# Nanobody substitutions at a helical face of ribosomal protein uS15

A glutamate on a helix lay at the center of this site on small ribosomal subunit protein uS15 from Candidatus Shapirobacteria, offering a charged tip for hydrogen bonds and a short carbon stem for packing. All structures and effects described here came from computational prediction, and none was measured.

Target sequence: MALTTDEKKDIITKYSQAKGDTGSPEIQVAILTKEVEKLQGHLGDNKHDSPAKRGLLSKIAKRRRLLRYLTTHNPERYTKIIKDLGLKK

Starting nanobody: QLQLVESGGGLVQAGGSLRLSCTASGFGASSGWFRQGPGKEREFVASIRAVFGSTYYADSVKGRFTISRDNAKNTLYLQMNSLKSEDTAVYYCATAEYYVDFPYAESEYDYWGKGTRVTVSS

Here is the predicted structure of the unmutated complex.
């Protein structure tokens, strides 16, 4: 489920790592987390939407990969984004 | 040990309203309500996320029930309007320390209250 322009702007502002940052792992993880929330709302209304369910699982997997990247390359940033979003590990 | 305590249950006539409360020493990233009717398995009712505030409802309660959270009081609420006899159940409060990707699945929640009984008479 796609985010609106305003939703993306809010996430970019809150999770950017430097001025002009629109694509860091933290931003991508936050966007994916919000997208998962919207897809779960959609699937609550459309339980048999197999493409949406596959999209949900794909987004969860992509978020896991980004977090694994962050753990390896910058453990301090990993710790912060996990805490900010309430994610496991 | 985290303890969740539900209150606000009782007997109400169909079409009526009740507000359930759940107090705890702290709620995690995902919190919700489940219910178990007579002779039935426990089922999802509603949940709320802490960070983005997203809410989720079972089809059977959508439009009639509202979940909300008051962080200052460490309290989770379930406002139940337009009650039906099918809503008769023990209602359980639950929370997960961490973000739950599958909010409808009871196995995702770590801590549970003992429940409060709601009986809707016709």
């Amino acid at each position: 489920m796609a985010l609106t322009t305003d939703e993306k702007k809010d996430i970019i502002t809150k999770y950017s790592q430097a001025k002009g940052d629109t694509g860091s792992p933290e931003i991508q993880v936050a966007i994916l987390t919000k997208e998962v929330e919207k897809l779960q709302g959609h699937l609550g209304d459309n339980k048999h939407d197999s493409p949406a369910k596959r999209g949900l699982l794909s987004k969860i997997a992509k978020r896991r990969r980004l977090l694994r990247y962050l753990t390896t390359h910058n453990p301090e940033r990993y710790t912060k984004i996990i805490k900010d979003l309430g994610l496991k590990k | 040990q985290l303890q969740l305590v539900e209150s606000g249950g009782g007997l109400v006539q169909a079409g009526g309203s009740l507000r359930l409360s759940c107090t705890a020493s702290g709620f995690g990233a995902s919190s919700g309500w489940f219910r178990q009717g007579p002779g039935k398995e426990r089922e999802f009712v509603a949940s709320i996320r802490a960070v983005f505030g997203s809410t989720y409802y079972a089809d059977s309660v959508k439009g009639r029930f509202t979940i909300s959270r008051d962080n200052a009081k460490n309290t989770l609420y379930l406002q139940m309007n337009s009650l039906k006899s099918e809503d008769t159940a023990v209602y359980y409060c639950a929370t997960a320390e961490y973000y739950v990707d599958f909010p409808y699945a009871e196995s995702e929640y770590d801590y549970w209250g003992k429940g409060t009984r709601v009986t809707v008479s016709s």

Residues are numbered sequentially along each chain, without an antibody numbering scheme. At the start, that glutamate, target E37, was surrounded by binder R49, F52, S54 and Y56, in and around CDR2, and by Y99 of CDR3. To one side, binder V51, F52, Y98 and Y99 covered the target's L85 to K88 stretch. To the other, binder D59 and K62 formed salt bridges with target K47 and D45, respectively. Each candidate was built from and compared with the reference, meaning the best design up to that point.

## 1. P103->Y

With P103->Y in CDR3, the candidate ranked higher than the starting design and became the reference. The tyrosine rested against target Q40, as the proline had. Binder R49 gained a hydrogen bond to Q40, while binder Y99 and Y104 lost theirs to the backbone of target T33 and Q40, respectively. The benefit may therefore have come from the loop resettling as much as from the larger ring.

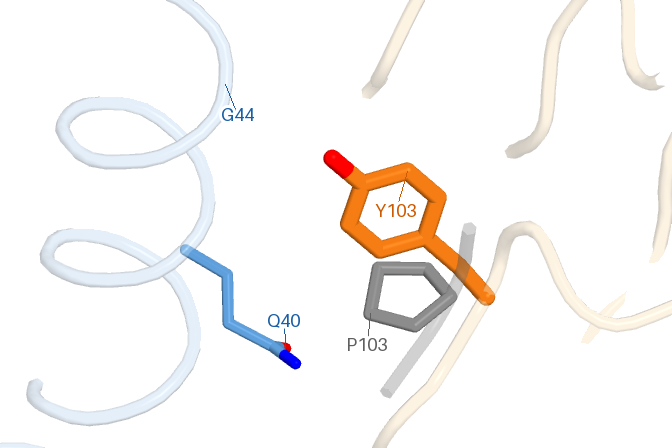
Binder P103->Y beside target Q40 and G44, with the old side chain in gray, the new one in orange and target residues in blue. Only one of the repeated predictions is pictured each time, with dashes for its possible hydrogen bonds; the text counts only contacts that most of the models share.

## 2. S54->T

The CDR2 substitution S54->T was computed to be unfavorable, and serine stayed. Threonine, which adds a methyl group beside the hydroxyl, kept both the hydrogen bond and the packing with target E37. Elsewhere, binder R49 lost its bond to target Q40, and binder D59 came near the similarly negative target D45. Either shift could have contributed to the cost.

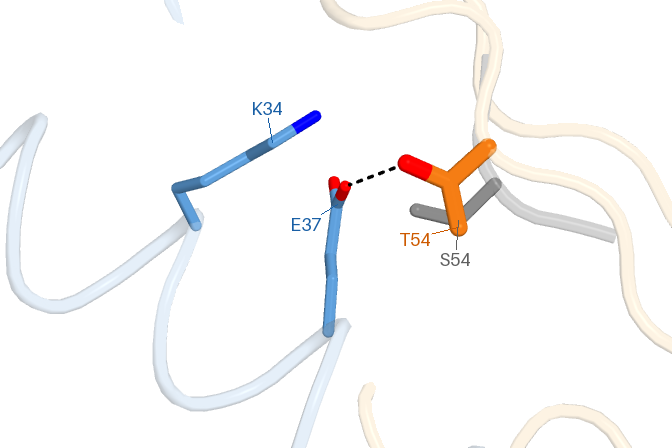
Binder S54->T with target K34 and E37.

## 3. Y99->F

Removing a hydroxyl from CDR3 through Y99->F gave a candidate that ranked lower and was set aside. Phenylalanine still lay against target T33, E37 and L87, added contact with V36, and preserved the main-chain hydrogen bond with G86. It could not reproduce the tyrosine's hydrogen bond to E37, which suggests that a ring beside this carboxylate was better tolerated when it brought a polar partner.

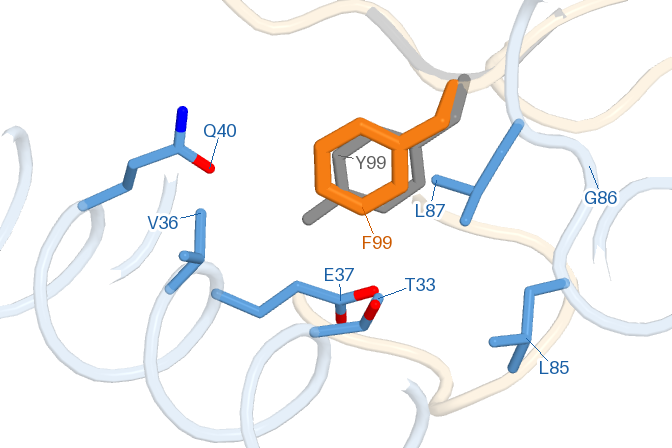
Binder Y99->F among target T33, V36, E37, G86 and L87.

## 4. Y99->P

At the same position, Y99->P ranked far higher and was carried forward. Proline retained only the contact with target L87, giving up those with T33, E37 and G86. Binder F52 meanwhile gained packing against target Y15 and A30. Other interactions disappeared, including binder Y56's contact with target Q40 and the salt bridge from binder D101 to target R63.

So many losses make the gain hard to explain from contacts alone. Proline restricts the backbone and may have favored a suitable CDR3 shape, while removing the bulky ring may have let F52 settle further onto the target.

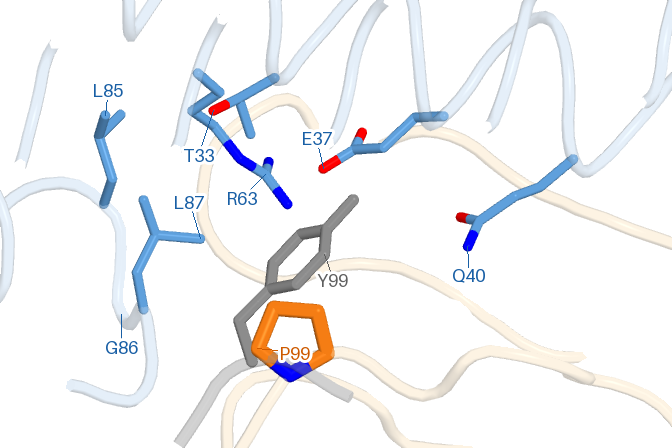
Binder Y99->P with target T33, E37, R63, G86 and L87.

## 5. Y56->H

Y56->H, at the end of CDR2, was computed to be strongly unfavorable and was dropped. Both rings lay over target G41, where the absence of a side chain leaves the helix backbone exposed, but only tyrosine hydrogen-bonded to the backbone of target E37. Histidine was probably too short to span that distance. Binder F52 also lost target Y15, and a new bond from binder Y103 to the G41 backbone did not compensate.

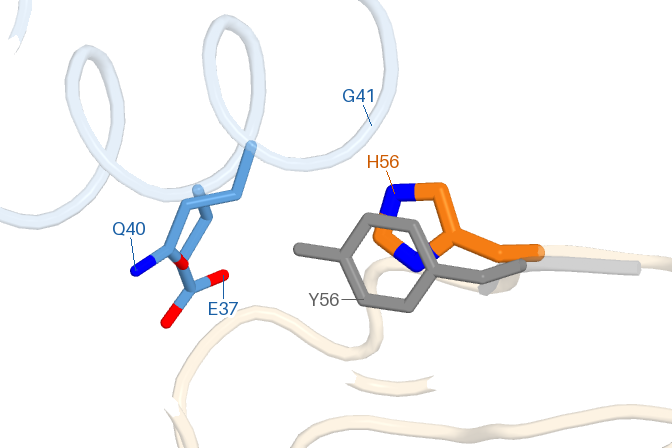
Binder Y56->H next to target E37, Q40 and G41.

## 6. Y98->D

The candidate carrying Y98->D in CDR3 ranked far lower, leaving the reference unchanged. Tyrosine had leaned on L87 and K88 in a target loop, where leucine and the carbon chain of lysine can offer a ring a nonpolar surface. A short, charged aspartate plausibly suited that surface poorly, although the prediction was too uncertain to show where it sat.

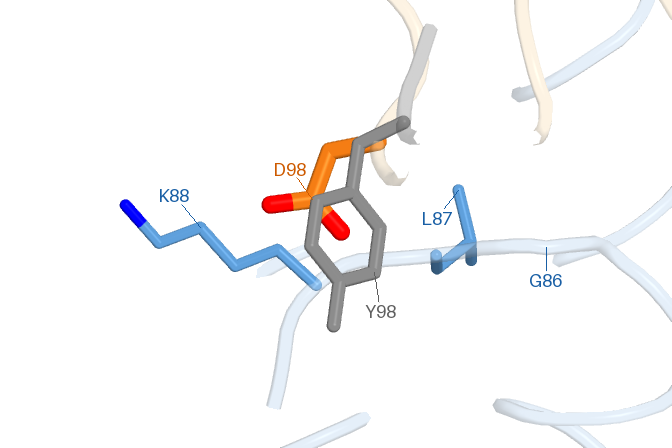
Binder Y98->D with target G86, L87 and K88.

## 7. R49->Y

R49->Y, at the start of CDR2, also ranked far lower, so arginine was retained. Its long, flexible side chain had run along target E37 and hydrogen-bonded to target Q40. The tyrosine version could not be placed reliably. A rigid, neutral ring may have been unable to replace either that reach or the positive charge beside the glutamate.

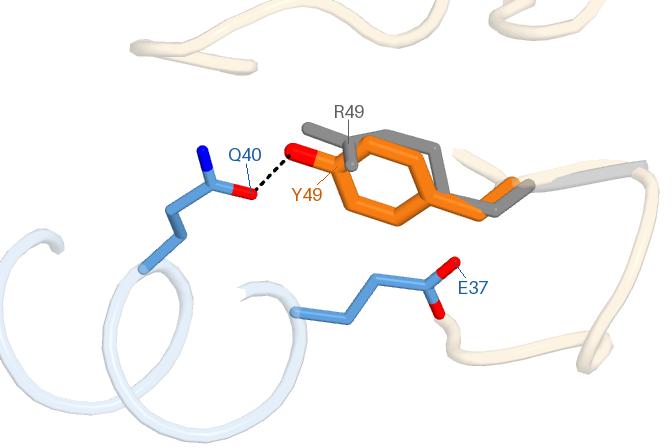
Binder R49->Y alongside target E37 and Q40.

## 8. S54->N

Exchanging a hydroxyl for an amide with S54->N was computed to be highly unfavorable, and the candidate was discarded. Asparagine still touched target E37 but lacked serine's hydrogen bond to it. Binder F52 also lost contact with E37, and the backbone of binder V100 lost its bond to target Q40. Asparagine can donate hydrogen bonds, so the likely problem was the position of its donor on a longer side chain.

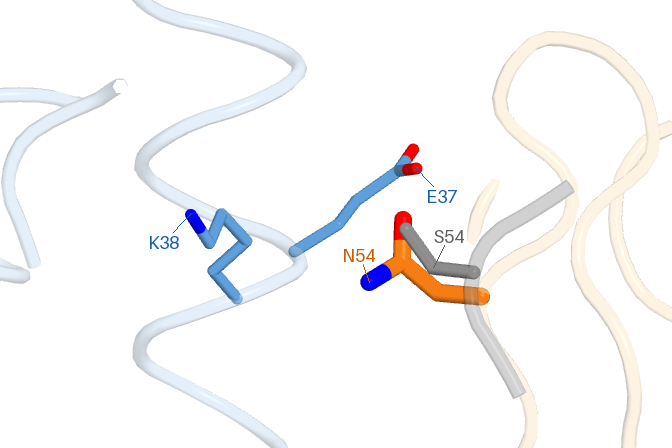
Binder S54->N near target E37 and K38.

## 9. Y98->Q

With Y98->Q, the design ranked far below the reference and was not kept. Glutamine maintained contact with target K88 but lost L87, while neighboring binder P99 picked up target G86. Because glutamine is neutral, negative charge was unlikely to be the whole problem at this position. Losing the ring's cover over the leucine was an explanation that fitted both glutamine and aspartate.

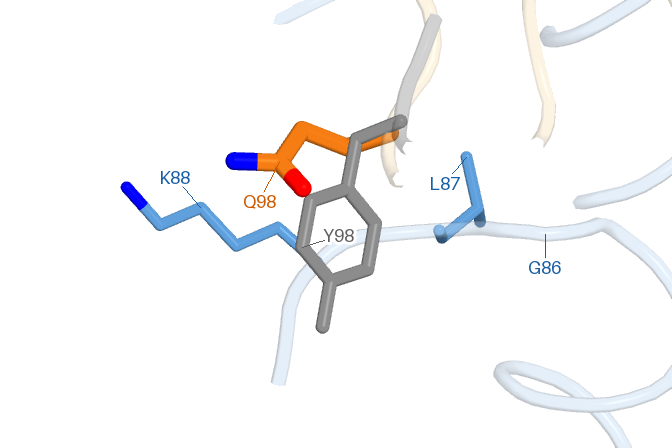
Binder Y98->Q beside target G86, L87 and K88.

## 10. Y103->R

The substitution Y103->R was computed to be very unfavorable, and tyrosine remained. In the reference, this ring now lay across target G41 and G44, glycines about a helical turn apart. Such a flat, uncharged patch generally accommodates an aromatic face better than a flexible, charged chain. That reading remained an inference, since the arginine candidate yielded no dependable arrangement.

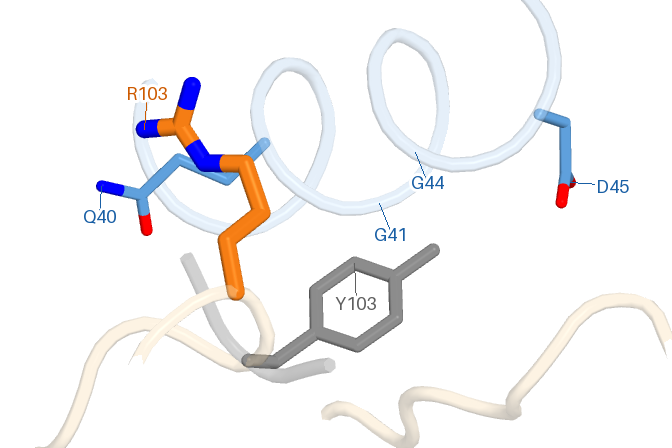
Binder Y103->R with target Q40, G41, G44 and D45.

## 11. S54->T

Tried again, now in a design containing P99, S54->T ranked higher and entered the reference. Threonine made the same hydrogen bond and packing contact with target E37 as serine, and the only other difference was that binder F52 no longer touched E37. These contacts did not explain the gain. The same substitution had ranked lower alongside Y99, so its value appeared to depend on the CDR3 residue, perhaps because proline left more room around the glutamate.

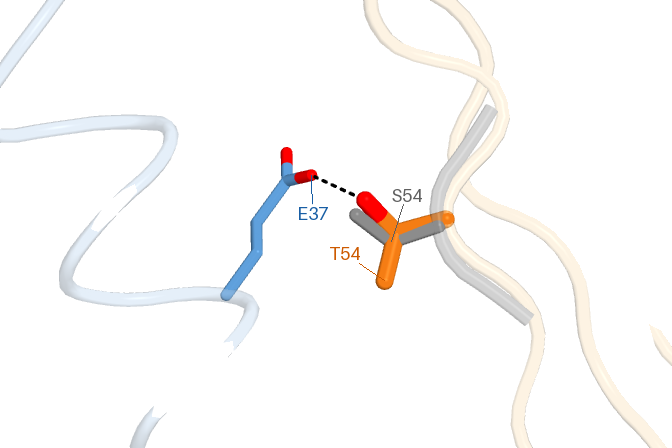
Binder S54->T and target E37.

## 12. Y98->L

Y98->L ranked far lower than the new reference and was rejected. Tyrosine had still been resting on target L87 and K88, whereas no trustworthy placement emerged for leucine. Nonpolar character alone was apparently insufficient here, and the length or flat face of the ring may have been needed to span both target residues.

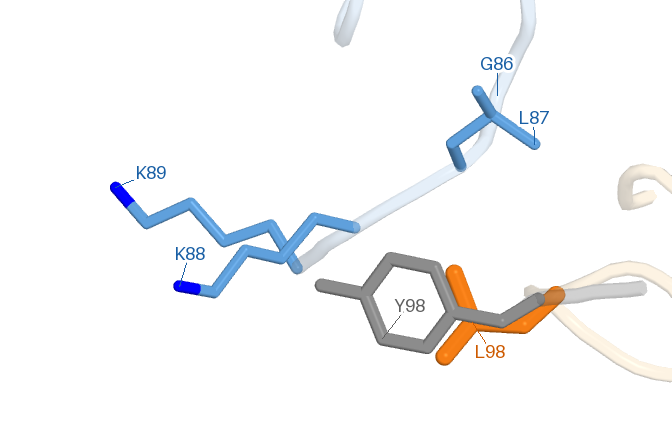
Binder Y98->L with target G86, L87, K88 and K89.

## 13. Y103->G

Removing the side chain through Y103->G was computed to be strongly unfavorable, so the reference stood. Glycine had nothing to replace the ring over target G41 and G44, and it may also have loosened CDR3, though the modelled complex was too uncertain to inspect. Proline, arginine and glycine had each ranked below tyrosine, consistent with a preference for a broad ring at this position.

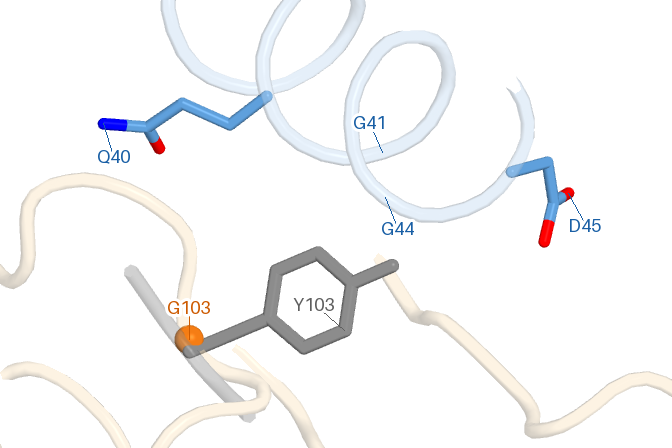
Binder Y103->G with target Q40, G41, G44 and D45.

## 14. Y98->G

The Y98->G candidate ranked far lower and went no further. Where tyrosine had packed against target L87 and K88, glycine only grazed G86, K88 and K89. Binder A29 gained contact with G86 and binder P99 with L87, but these neighbors apparently could not stand in for the missing side chain.

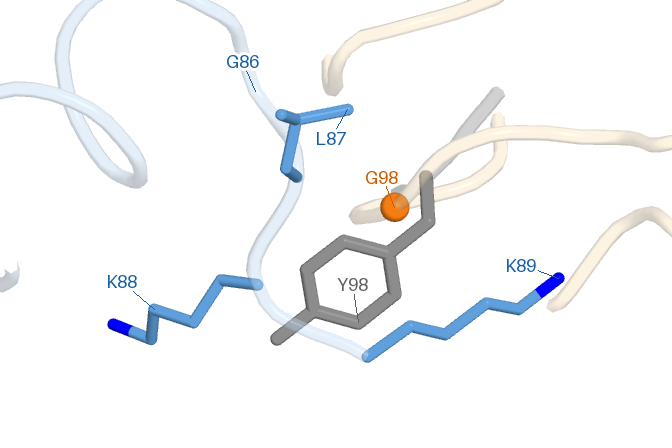
Binder Y98->G near target G86, L87, K88 and K89.

## 15. P99->A

P99->A was computed to be unfavorable, and proline was kept. By this stage proline only brushed target G86 and L87. Alanine, which has the backbone NH that proline lacks, restored a main-chain hydrogen bond with G86, and binder R49 gained a salt bridge to target E37. Further along CDR3, however, Y103 lost target G44 and Y104 lost target K47. This supported the idea that proline contributed mainly by shaping the loop.

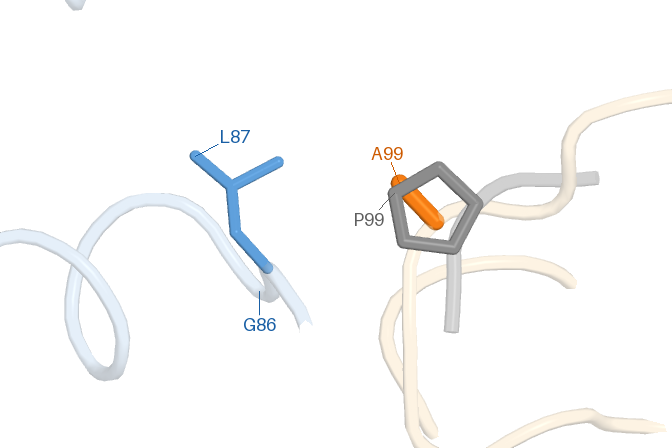
Binder P99->A beside target G86 and L87.

## 16. D101->T

The design with D101->T in CDR3 ranked lower and was not adopted. Aspartate had made only marginal contact with target Q40, whereas threonine bonded to Q40 through its own backbone, and binder R49 formed a salt bridge with target E37. These added interactions left the drop unexplained. An effect on loop conformation or overall charge was possible.

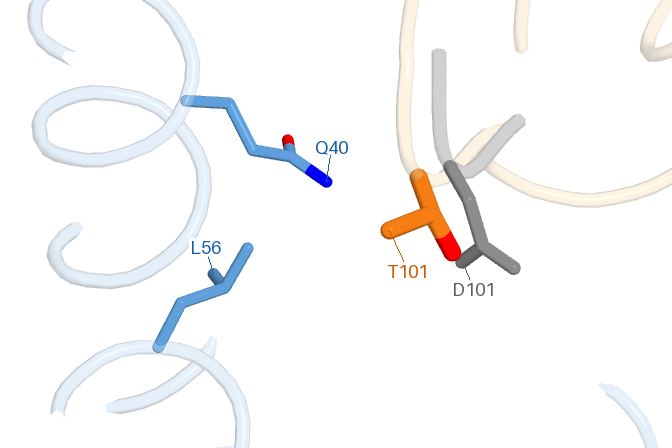
Binder D101->T with target Q40 and L56.

## 17. Y98->D

Repeated with T54 in place, Y98->D again ranked far lower, and tyrosine was retained. This time aspartate could be located, touching target K88 but missing L87, while binder P99 gained contact with target G86. The pattern resembled that of glutamine and suggested that an opposite charge near the lysine was a poor exchange for packing across both residues.

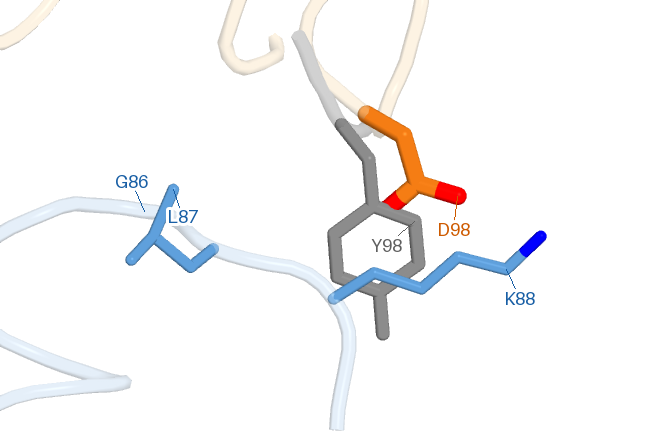
Binder Y98->D next to target G86, L87 and K88.

## The resulting design and what the target favored

The best design overall was candidate 11, which combined S54->T, Y99->P and P103->Y. It ranked far higher than the starting nanobody, and its interface was predicted with confidence.

Final sequence: QLQLVESGGGLVQAGGSLRLSCTASGFGASSGWFRQGPGKEREFVASIRAVFGTTYYADSVKGRFTISRDNAKNTLYLQMNSLKSEDTAVYYCATAEYPVDFYYAESEYDYWGKGTRVTVSS

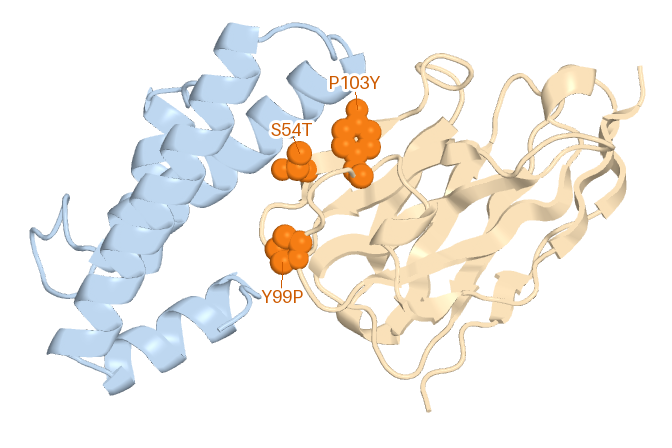
The whole final complex, with the target in pale blue, the binder in pale orange and the side chains that differ from the start as orange spheres.

Around target E37, the predictions favored well-placed hydrogen-bond donors. These were a small hydroxyl side chain at binder position 54 (threonine once P99 was present), a tyrosine at 56 reaching the E37 backbone, and an arginine at 49 extending to target Q40. Binder V51 and F52 supplied nonpolar packing on target L85, with F52 also meeting I11, A30, T33 and K34, and binder K62 paired with target D45. Those three binder positions were never varied, so their preferences remained untested.

In CDR3, the predictions favored tyrosine at 98 across target L87 and K88, tyrosine at 103 over target G41 and G44, proline at 99, probably for loop shape, and aspartate over threonine at 101. They argued against tyrosine at 49, asparagine at 54, histidine at 56 and every nonaromatic replacement tried at 98 or 103, and against giving up the proline merely to gain a hydrogen bond.